# Substitutions in a minibinder against an NHL repeat protein

An arginine on a strand of the target, an NHL repeat containing protein from *Adineta steineri*, meets both a strand and a helix of a 74-residue minibinder, pairing with the first through its backbone and forming a salt bridge with the second. All structures and outcomes described here reflect a computed prediction of the interface, not a laboratory measurement.

Target sequence: MFWPPNALNGTIIVGHISGINGNTSMDLDTPLGIALDEHNSWLYVADSNNHRIQRYTLTDTWPCNGTTVAGGNGSGPRSNQLSYPSYIKISNKTGTLYIADSGNNRIQRWDQGATEGVTIAGDLNGNLGSNDTMFNSPQGLAINHNETLMYVTDTNNNRIQRFQLI

Starting binder sequence: MLKPLGRFRLSGFNPEADPDEAAEFRSMSPEEQAENREFNQLWLEARQYYLDRGAKDVSGISLEAFEAFLHAAE

The predicted pose of the binder on its target:
């Protein structure tokens, strides 16, 4: 594991402006997971209470406006919605986002430029469960280096589930 | 939809020592049991990896630490 050498330590680059006037491109509400695409200088933030994933370009002028790249269409289980997303992983091969859509008890995949996601694990309609294909409030993701396996922290079932990714 | 390849219960690694985990494990198919044994062994290897590097307490390594172990093993 390696943190990128151009990470911005001690510099506030997101979420520091006026905050509460809705979910503007510069505001965050309960940001949880982050992910860095070092190749493109993109920072992704799970803007949980705004039910969206924001992307920031780290080479932009300050302050930075974010771009909504997933969700942002209200809280719910539709393919273009998220509910309290908590974690993001980026494929190093394709730039695809894998999102722990915690409030919908599912893992969503969002290809770059997509306007809706695909449920790849968990329930299409956001229902919780404890069998081997369902989750209860999944809050974390890990992917092995070859991107052949995905691990999901199935938080409220007190377990980690493993899936074949490819 | 992704194919499930096992699950690991965070309350403990040892189904032989925990009656509730033993009961759950016995309810699995032989294939599920084998996948879960392999997955549990992988977590033990992750704990050993961090012990070898000076960690004092590995009873609750995080998913992020587990992921780092996976990447280092490649």
């Amino acid at each position: 594991m390696f943190w990128p050498p151009n990470a911005l330590n001690g510099t506030i680059i997101v979420g520091h402006i006026s905050g509460i006037n809705g979910n503007t491109s510069m505001d965050l509400d309960t940001p949880l997971g982050i992910a860095l695409d070092e190749h493109n200088s993109w920072l992704y933030v799970a803007d949980s209470n705004n039910h969206r994933i924001q992307r920031y370009t780290l080479t932009d002028t300050w302050p930075c406006n974010g771009t909504t790249v997933a969700g942002g269409n209200g809280s719910g289980p539709r393919s273009n919605q998220l509910s309290y997303p908590s974690y993001i992983k980026i494929s190093n091969k394709t730039g695809t986002l894998y999102i722990a859509d915690s409030g919908n008890n599912r893992i969503q995949r969002w290809d770059q430029g997509a306007t809706e996601g695909v449920t790849i694990a968990g329930d299409l309609n956001g229902n919780l469960g404890s069998n081997d294909t369902m989750f209860n409030s999944p809050q974390g993701l890990a992917i092995n280096h070859n991107e052949t396996l995905m691990y999901v922290t199935d938080t409220n079932n007190n377990r980690i589930q493993r899936f074949q990714l490819i | 939809m992704l194919k499930p390849l096992g699950r690991f219960r965070l309350s403990g690694f040892n189904p032989e020592a925990d009656p509730d985990e033993a009961a759950e494990f016995r309810s699995m198919s032989p294939e599920e049991q084998a996948e879960n044994r392999e997955f549990n062994q992988l977590w033990l290897e992750a704990r050993q990896y961090y012990l070898d590097r000076g960690a004092k307490d590995v009873s609750g390594i995080s998913l992020e630490a587990f992921e780092a172990f996976l990447h280092a093993a490649e």

The binder's first strand and flanking loops run along target residues N158 to Q164, which include that arginine, R162. Binder helix 2 lies over target Y151, I160 and R162, while helix 3 reaches target Y87, K89 and G140 to H145. Every substitution is in the binder. Each mutant is made from, and compared with, the reference: the best design so far, initially the starting one.

## E64W

E64, in helix 3, hydrogen-bonds to target Y87. On this prediction, E64W would make binding about as strong as before, and the reference stays. The tryptophan finds no steady partner, which suggests that the hydrogen bond is dispensable here.

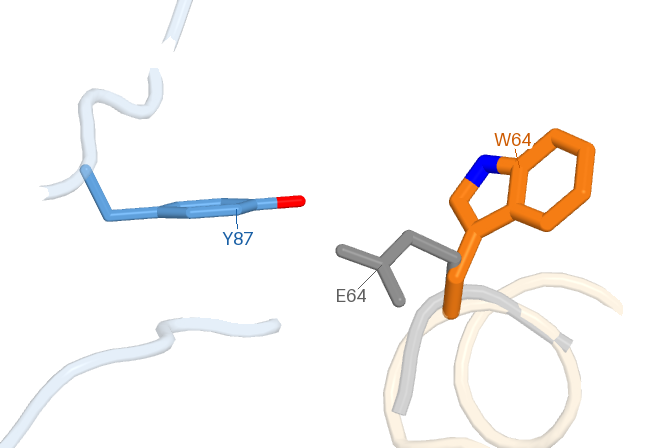
E64W beside target Y87, with the old side chain in gray, the new one in orange and the target in blue. In every panel, a dashed line is a polar contact in that particular model; the description keeps to bonds found in a majority of the models.

## L70V

L70, in helix 3, rests against target N144 and Y151. In mutant L70V, predicted binding is diminished, and leucine is retained. The mutant cannot be placed reliably on the target, so its contacts offer no explanation. The shorter valine may reach the surface less well in this design.

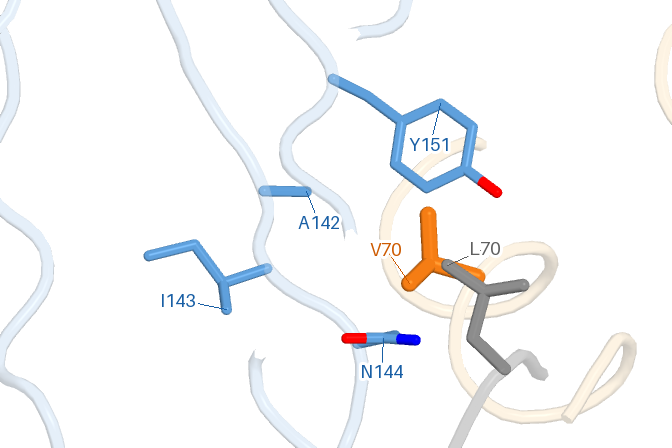
L70V with target A142, I143, N144 and Y151.

## F8V

F8, in the first strand, pairs its backbone with that of target I160. With F8V in place, the binder is predicted to outbind the reference by a wide margin, and it becomes the new reference.

Valine keeps the pairing. Binder L63 gains contact with target I160, while binder L70 loses its packing against target N144 and binder E74 its hydrogen bond to target N146. A small, β-branched residue suits a strand and may let helix 3 settle closer to it.

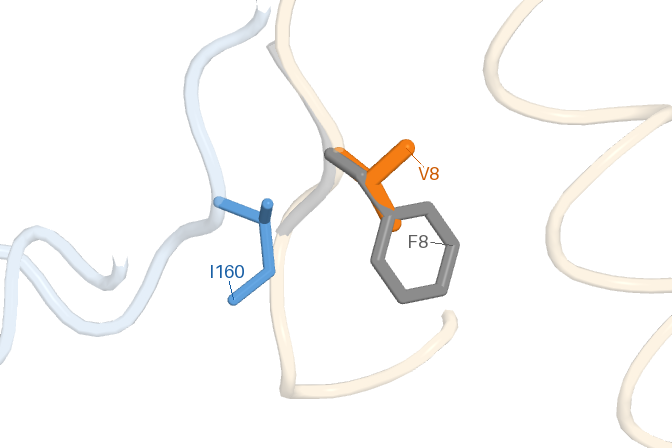
F8V next to target I160.

## M1T

M1, in the N-terminal loop, lies across target T119, I120 and A121. M1T is predicted to give a poorer binder than the reference and is dropped. Threonine touches only target I120, and binder L10 loses its packing against target N158. Methionine's long, flexible side chain probably covers this patch better.

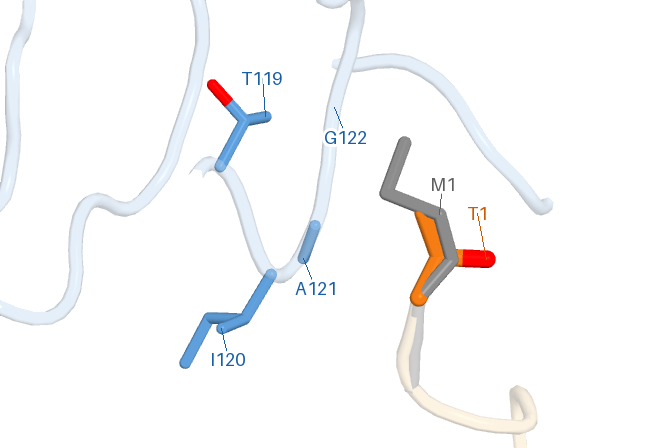
M1T with target T119, I120, A121 and G122.

## E21D, F39L and G60A

F39, in helix 2, contacts target Y151, I160 and R162, whereas E21 in helix 1 and G60 in a loop have no steady partner. Together, the substitutions are predicted to make the design bind worse, and the reference stands.

D21 and A60 stay off the interface, and binder L39 and L63 both lack contact with target I160. Poorer coverage of that hydrophobic residue may matter, but no single substitution can be blamed.

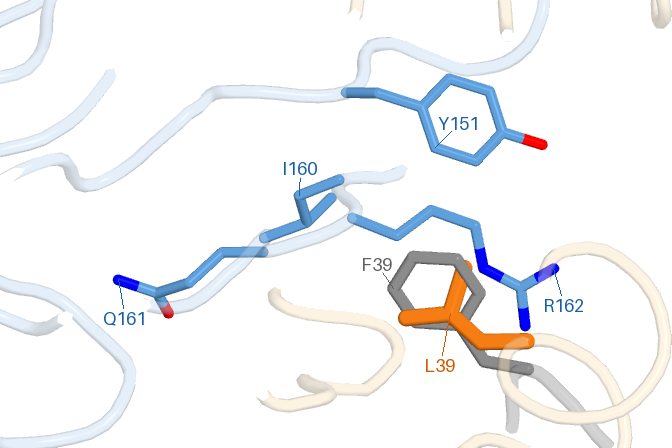
F39L with target Y151, I160, Q161 and R162.

## L10Y, S11N, F39V and A73R

Loop residue L10 sits against target N158, R159 and I160 and shares a backbone hydrogen bond with N158. Binder F39 contacts target Y151, I160 and R162, while S11 (loop) and A73 (helix 3) make no steady contact. On this prediction, the combination would weaken binding, so it is set aside.

Y10 keeps the packing but loses the backbone bond, V39 and L63 lose target I160, and N11 and R73 gain no partner. Any of these losses could contribute.

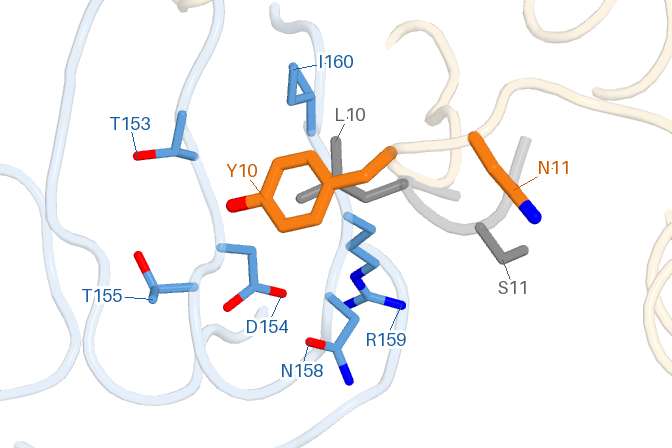
L10Y and S11N near target T153, N158, R159 and I160.

## L63A

L63, in helix 3, nestles against target G140, L141, A142 and I160. In mutant L63A, predicted binding is greatly diminished, and the reference is unchanged. No dependable bound arrangement emerges. Glycine and alanine on the target leave room for a sizeable nonpolar group, which a methyl side chain probably cannot fill.

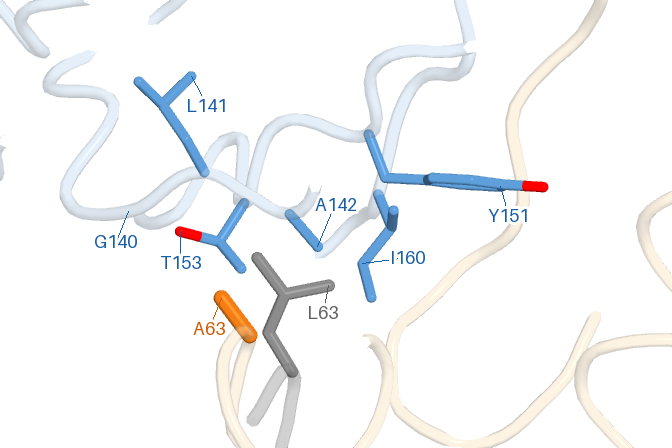
L63A among target G140, L141, A142 and I160.

## L63I

The same leucine, against target G140, L141, A142 and I160, now becomes its isomer. With L63I in place, the modelled binder appears to outbind the reference and replaces it.

Isoleucine holds target G140 to A142 and trades I160 for Y87, against which binder E64 now also packs. Branching nearer the backbone may fit the same nonpolar volume to this surface more closely.

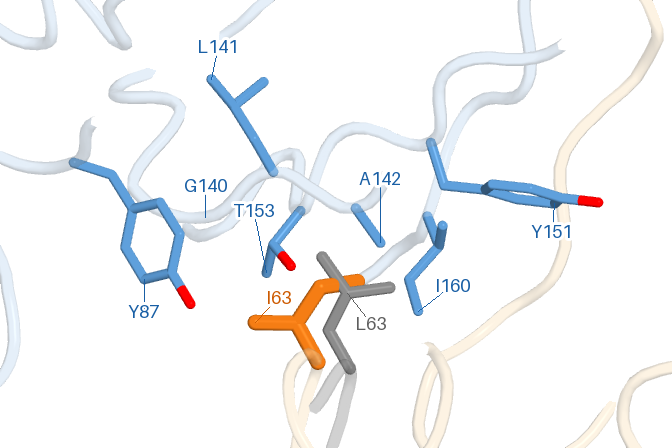
L63I among target Y87, G140, L141, A142 and I160.

## R9P, E32M, F39L and E64D

R9, in the first strand, grazes target N158 and R159. In helix 2, E32 lies near the like-charged target D132, and F39 contacts target Y151, I160 and R162. Binder E64 packs against and hydrogen-bonds to target Y87. This set is predicted to give a better binder than the reference, and all four substitutions are carried forward.

P9 keeps the glancing contacts, M32 only brushes target D132, and L39 gives up target I160. D64 retains the hydrogen bond and adds a salt bridge to target K89. Elsewhere, binder R7 and E35 form salt bridges with target D132 and R162, respectively, and binder P4 reaches target T133. Better charge pairing is a plausible cause, although no substitution is isolated and F39L also occurs in an earlier, poorer mutant.

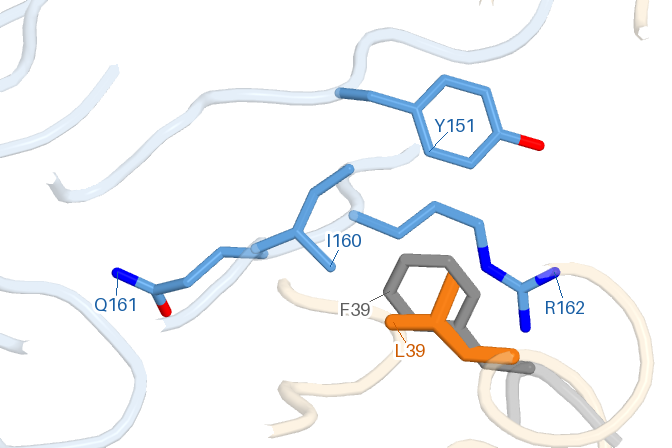
F39L beside target Y151, I160, Q161 and R162.

## P4K

P4, just before the first strand, lies against target D132, T133 and F163. P4K is predicted to make the design bind worse and is not kept.

Lysine adds a salt bridge to target D132 and hydrogen bonds to its backbone and to target Q161, but approaches the positive target R159. Binder R7 and F66 lose packing against target D132 and I160, respectively. Repulsion and the loss of proline's rigidity may outweigh the new bonds.

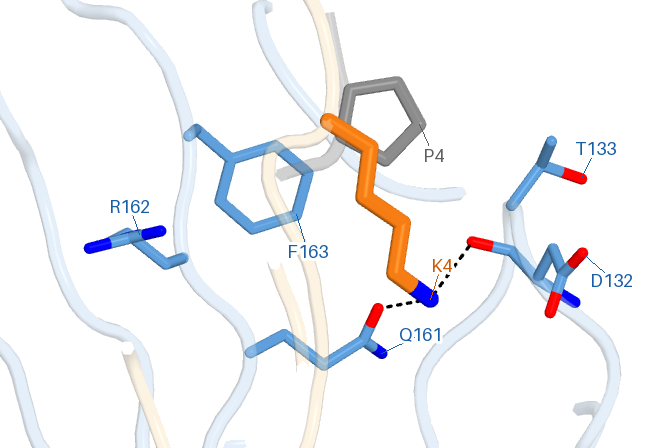
P4K with target D132, T133, Q161 and F163.

## I63K

I63 covers target Y87, G140, L141 and A142. On this prediction, I63K would make binding far weaker, so isoleucine stays. The mutant has no trustworthy docked position. Burying a charge on this largely nonpolar patch is probably costly.

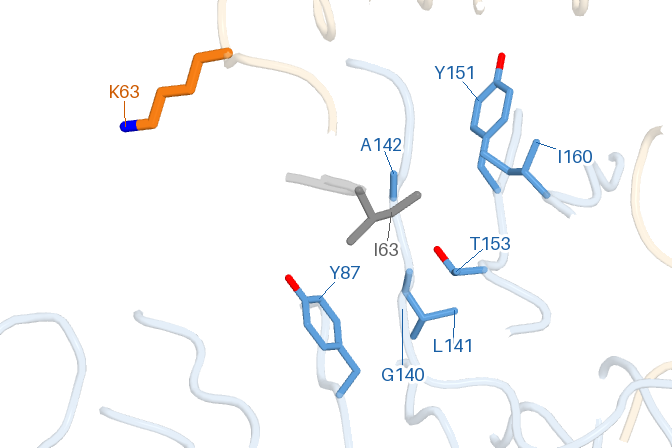
I63K laid onto the earlier design's pose, with target Y87, G140, L141 and A142.

## L70E

In the current reference, L70 leans on target Y151. In mutant L70E, computed binding is diminished, and the substitution is discarded. Glutamate touches both target N144 and Y151, but binder E67 loses its packing against target K89. A carboxylate may pay too much for shedding water beside the aromatic ring.

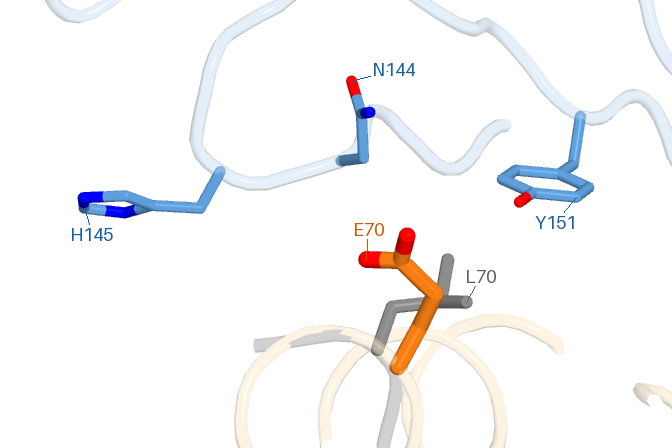
L70E with target N144, H145 and Y151.

## E35D

E35, in helix 2, forms a salt bridge with target R162. With E35D in place, the modelled binder appears to match the reference, which is retained. The shorter aspartate scarcely reaches the arginine, while binder M32 and L39 gain packing against target D132 and I160, respectively. Either the bridge contributes little or these gains offset its loss.

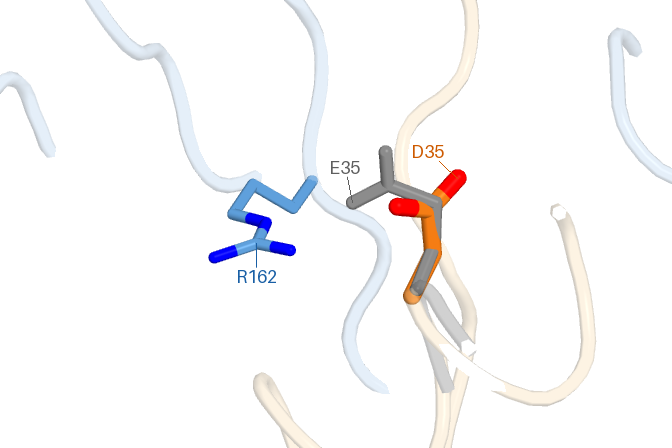
E35D opposite target R162.

## M32G

M32 makes only marginal contact with target D132. M32G is predicted to be on par with the reference, and methionine stays. Glycine has no steady contact, and the bridge from binder E35 to target R162 disappears. Neither the methionine side chain nor that bridge seems essential.

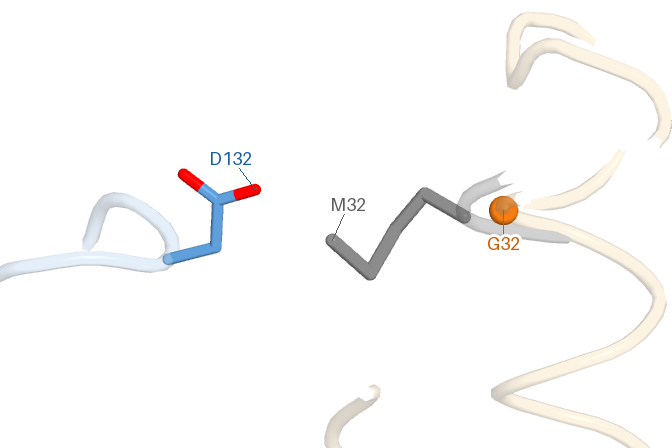
M32G near target D132.

## W43V

W43, in helix 2, rests on target I160. W43V is predicted to make the design bind much as before, and the reference stands. Valine only skims the isoleucine, so the large ring apparently adds little at this interface.

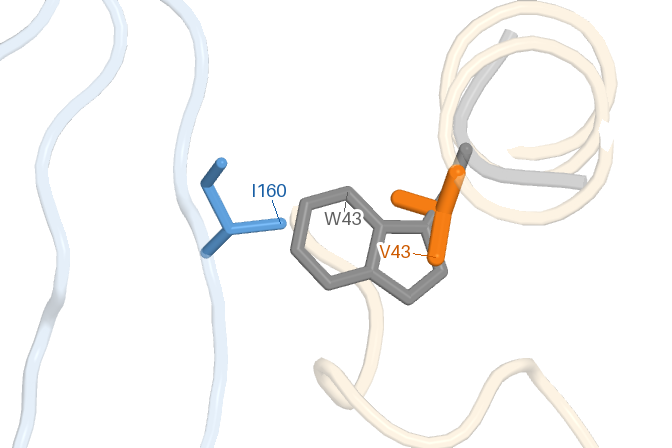
W43V near target I160.

## L44N, G60P and A73I

L44 in helix 2, G60 in a loop and A73 in helix 3 all lack steady target contacts. On this prediction, the three substitutions together would make binding stronger, and the mutant becomes the reference.

The new residues also stay off the target, so contacts do not explain the gain. Proline might stiffen the loop before helix 3, but its effect cannot be separated from the others.

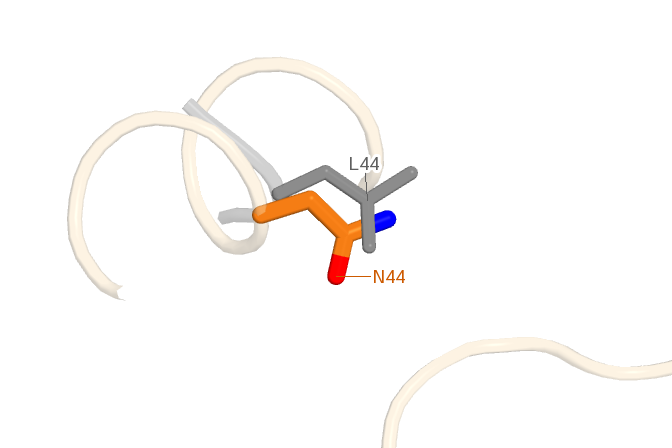
L44N, with no target residue close enough to be drawn.

## E74K

The C-terminal E74 lies against target N144 and H145 and hydrogen-bonds to N144 and the backbone of H145 and N146. In mutant E74K, predicted binding is roughly preserved, and the reference is unchanged. Lysine keeps only the packing against target H145. Hydrogen bonds at a chain end, probably exposed to water, may be worth little.

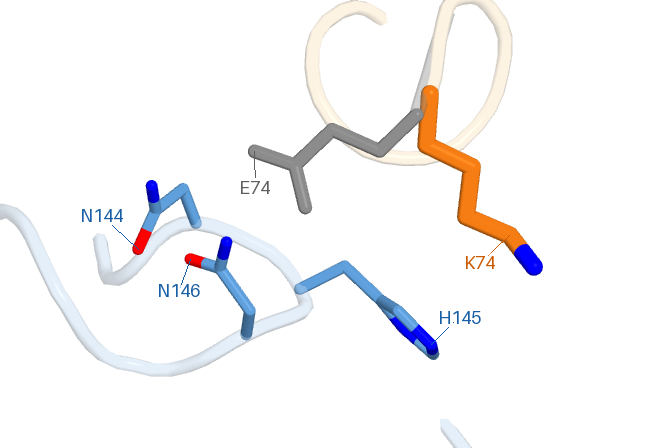
E74K with target N144, H145 and N146.

## L70V

L70 now contacts target N144 and Y151. With L70V in place, the modelled binder appears to match the reference, and leucine is retained. Valine keeps target N144 but loses Y151. The same substitution fares worse in the starting design, so the intervening changes may have made the interface less reliant on leucine's reach.

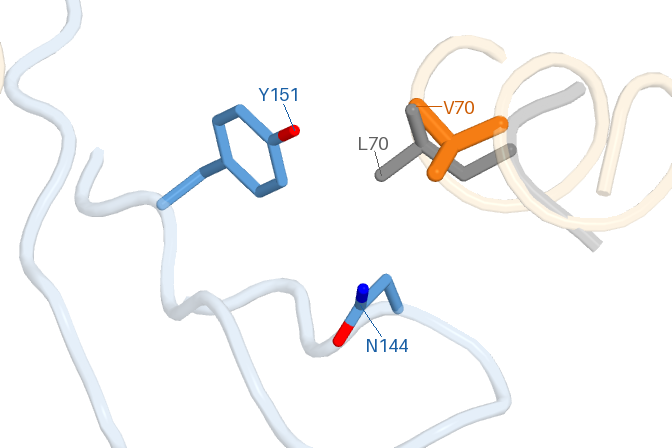
L70V beside target N144 and Y151.

## The resulting design

The best design overall is the reference established by L44N, G60P and A73I, which also carries F8V, R9P, E32M, F39L, L63I and E64D. It is predicted to bind far better than the starting design, and its interface is modelled with confidence.

Final binder sequence: MLKPLGRVPLSGFNPEADPDEAAEFRSMSPEMQAENRELNQLWNEARQYYLDRGAKDVSPISIDAFEAFLHAIE

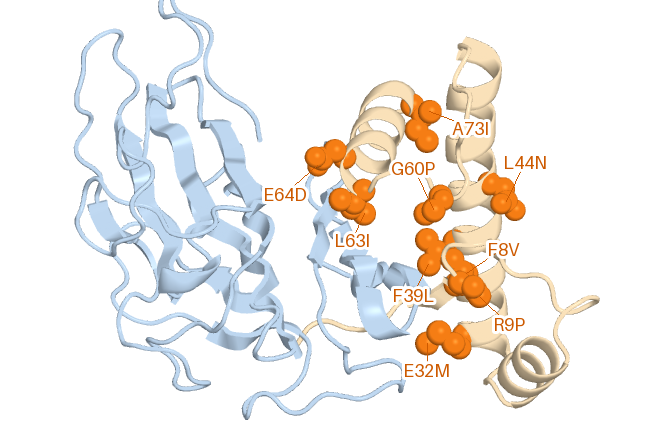
The whole final complex, with the target in pale blue, the binder in pale orange and side chains that differ from the start as orange spheres.

## What the target wants from a binder

The predictions favor a binder strand paired along target N158 to Q164, together with a helix that sets a nonpolar side chain on target G140 to A142. That residue, binder position 63, does best as isoleucine, ahead of leucine, and very poorly as alanine or lysine. On the binder strand, valine is strongly preferred to phenylalanine at position 8. In the preceding loop, methionine is favored over threonine at 1, and proline over lysine at 4.

Binder position 70, beside target Y151, is safest as leucine: glutamate is disfavored, and valine is tolerated only in the improved design. Results from combined substitutions tentatively support keeping the backbone bond from binder L10 to target N158, placing an acidic residue near target K89 and avoiding one near target D132.

The side-chain contacts of binder positions 32, 35, 43 and 74, and the hydrogen bond from 64 to target Y87, can each be lost with little predicted effect. Overall, the predictions favor well-fitted nonpolar packing and backbone pairing over extra polar contacts, and disfavor the charged residues tried at binder positions 4, 63 and 70.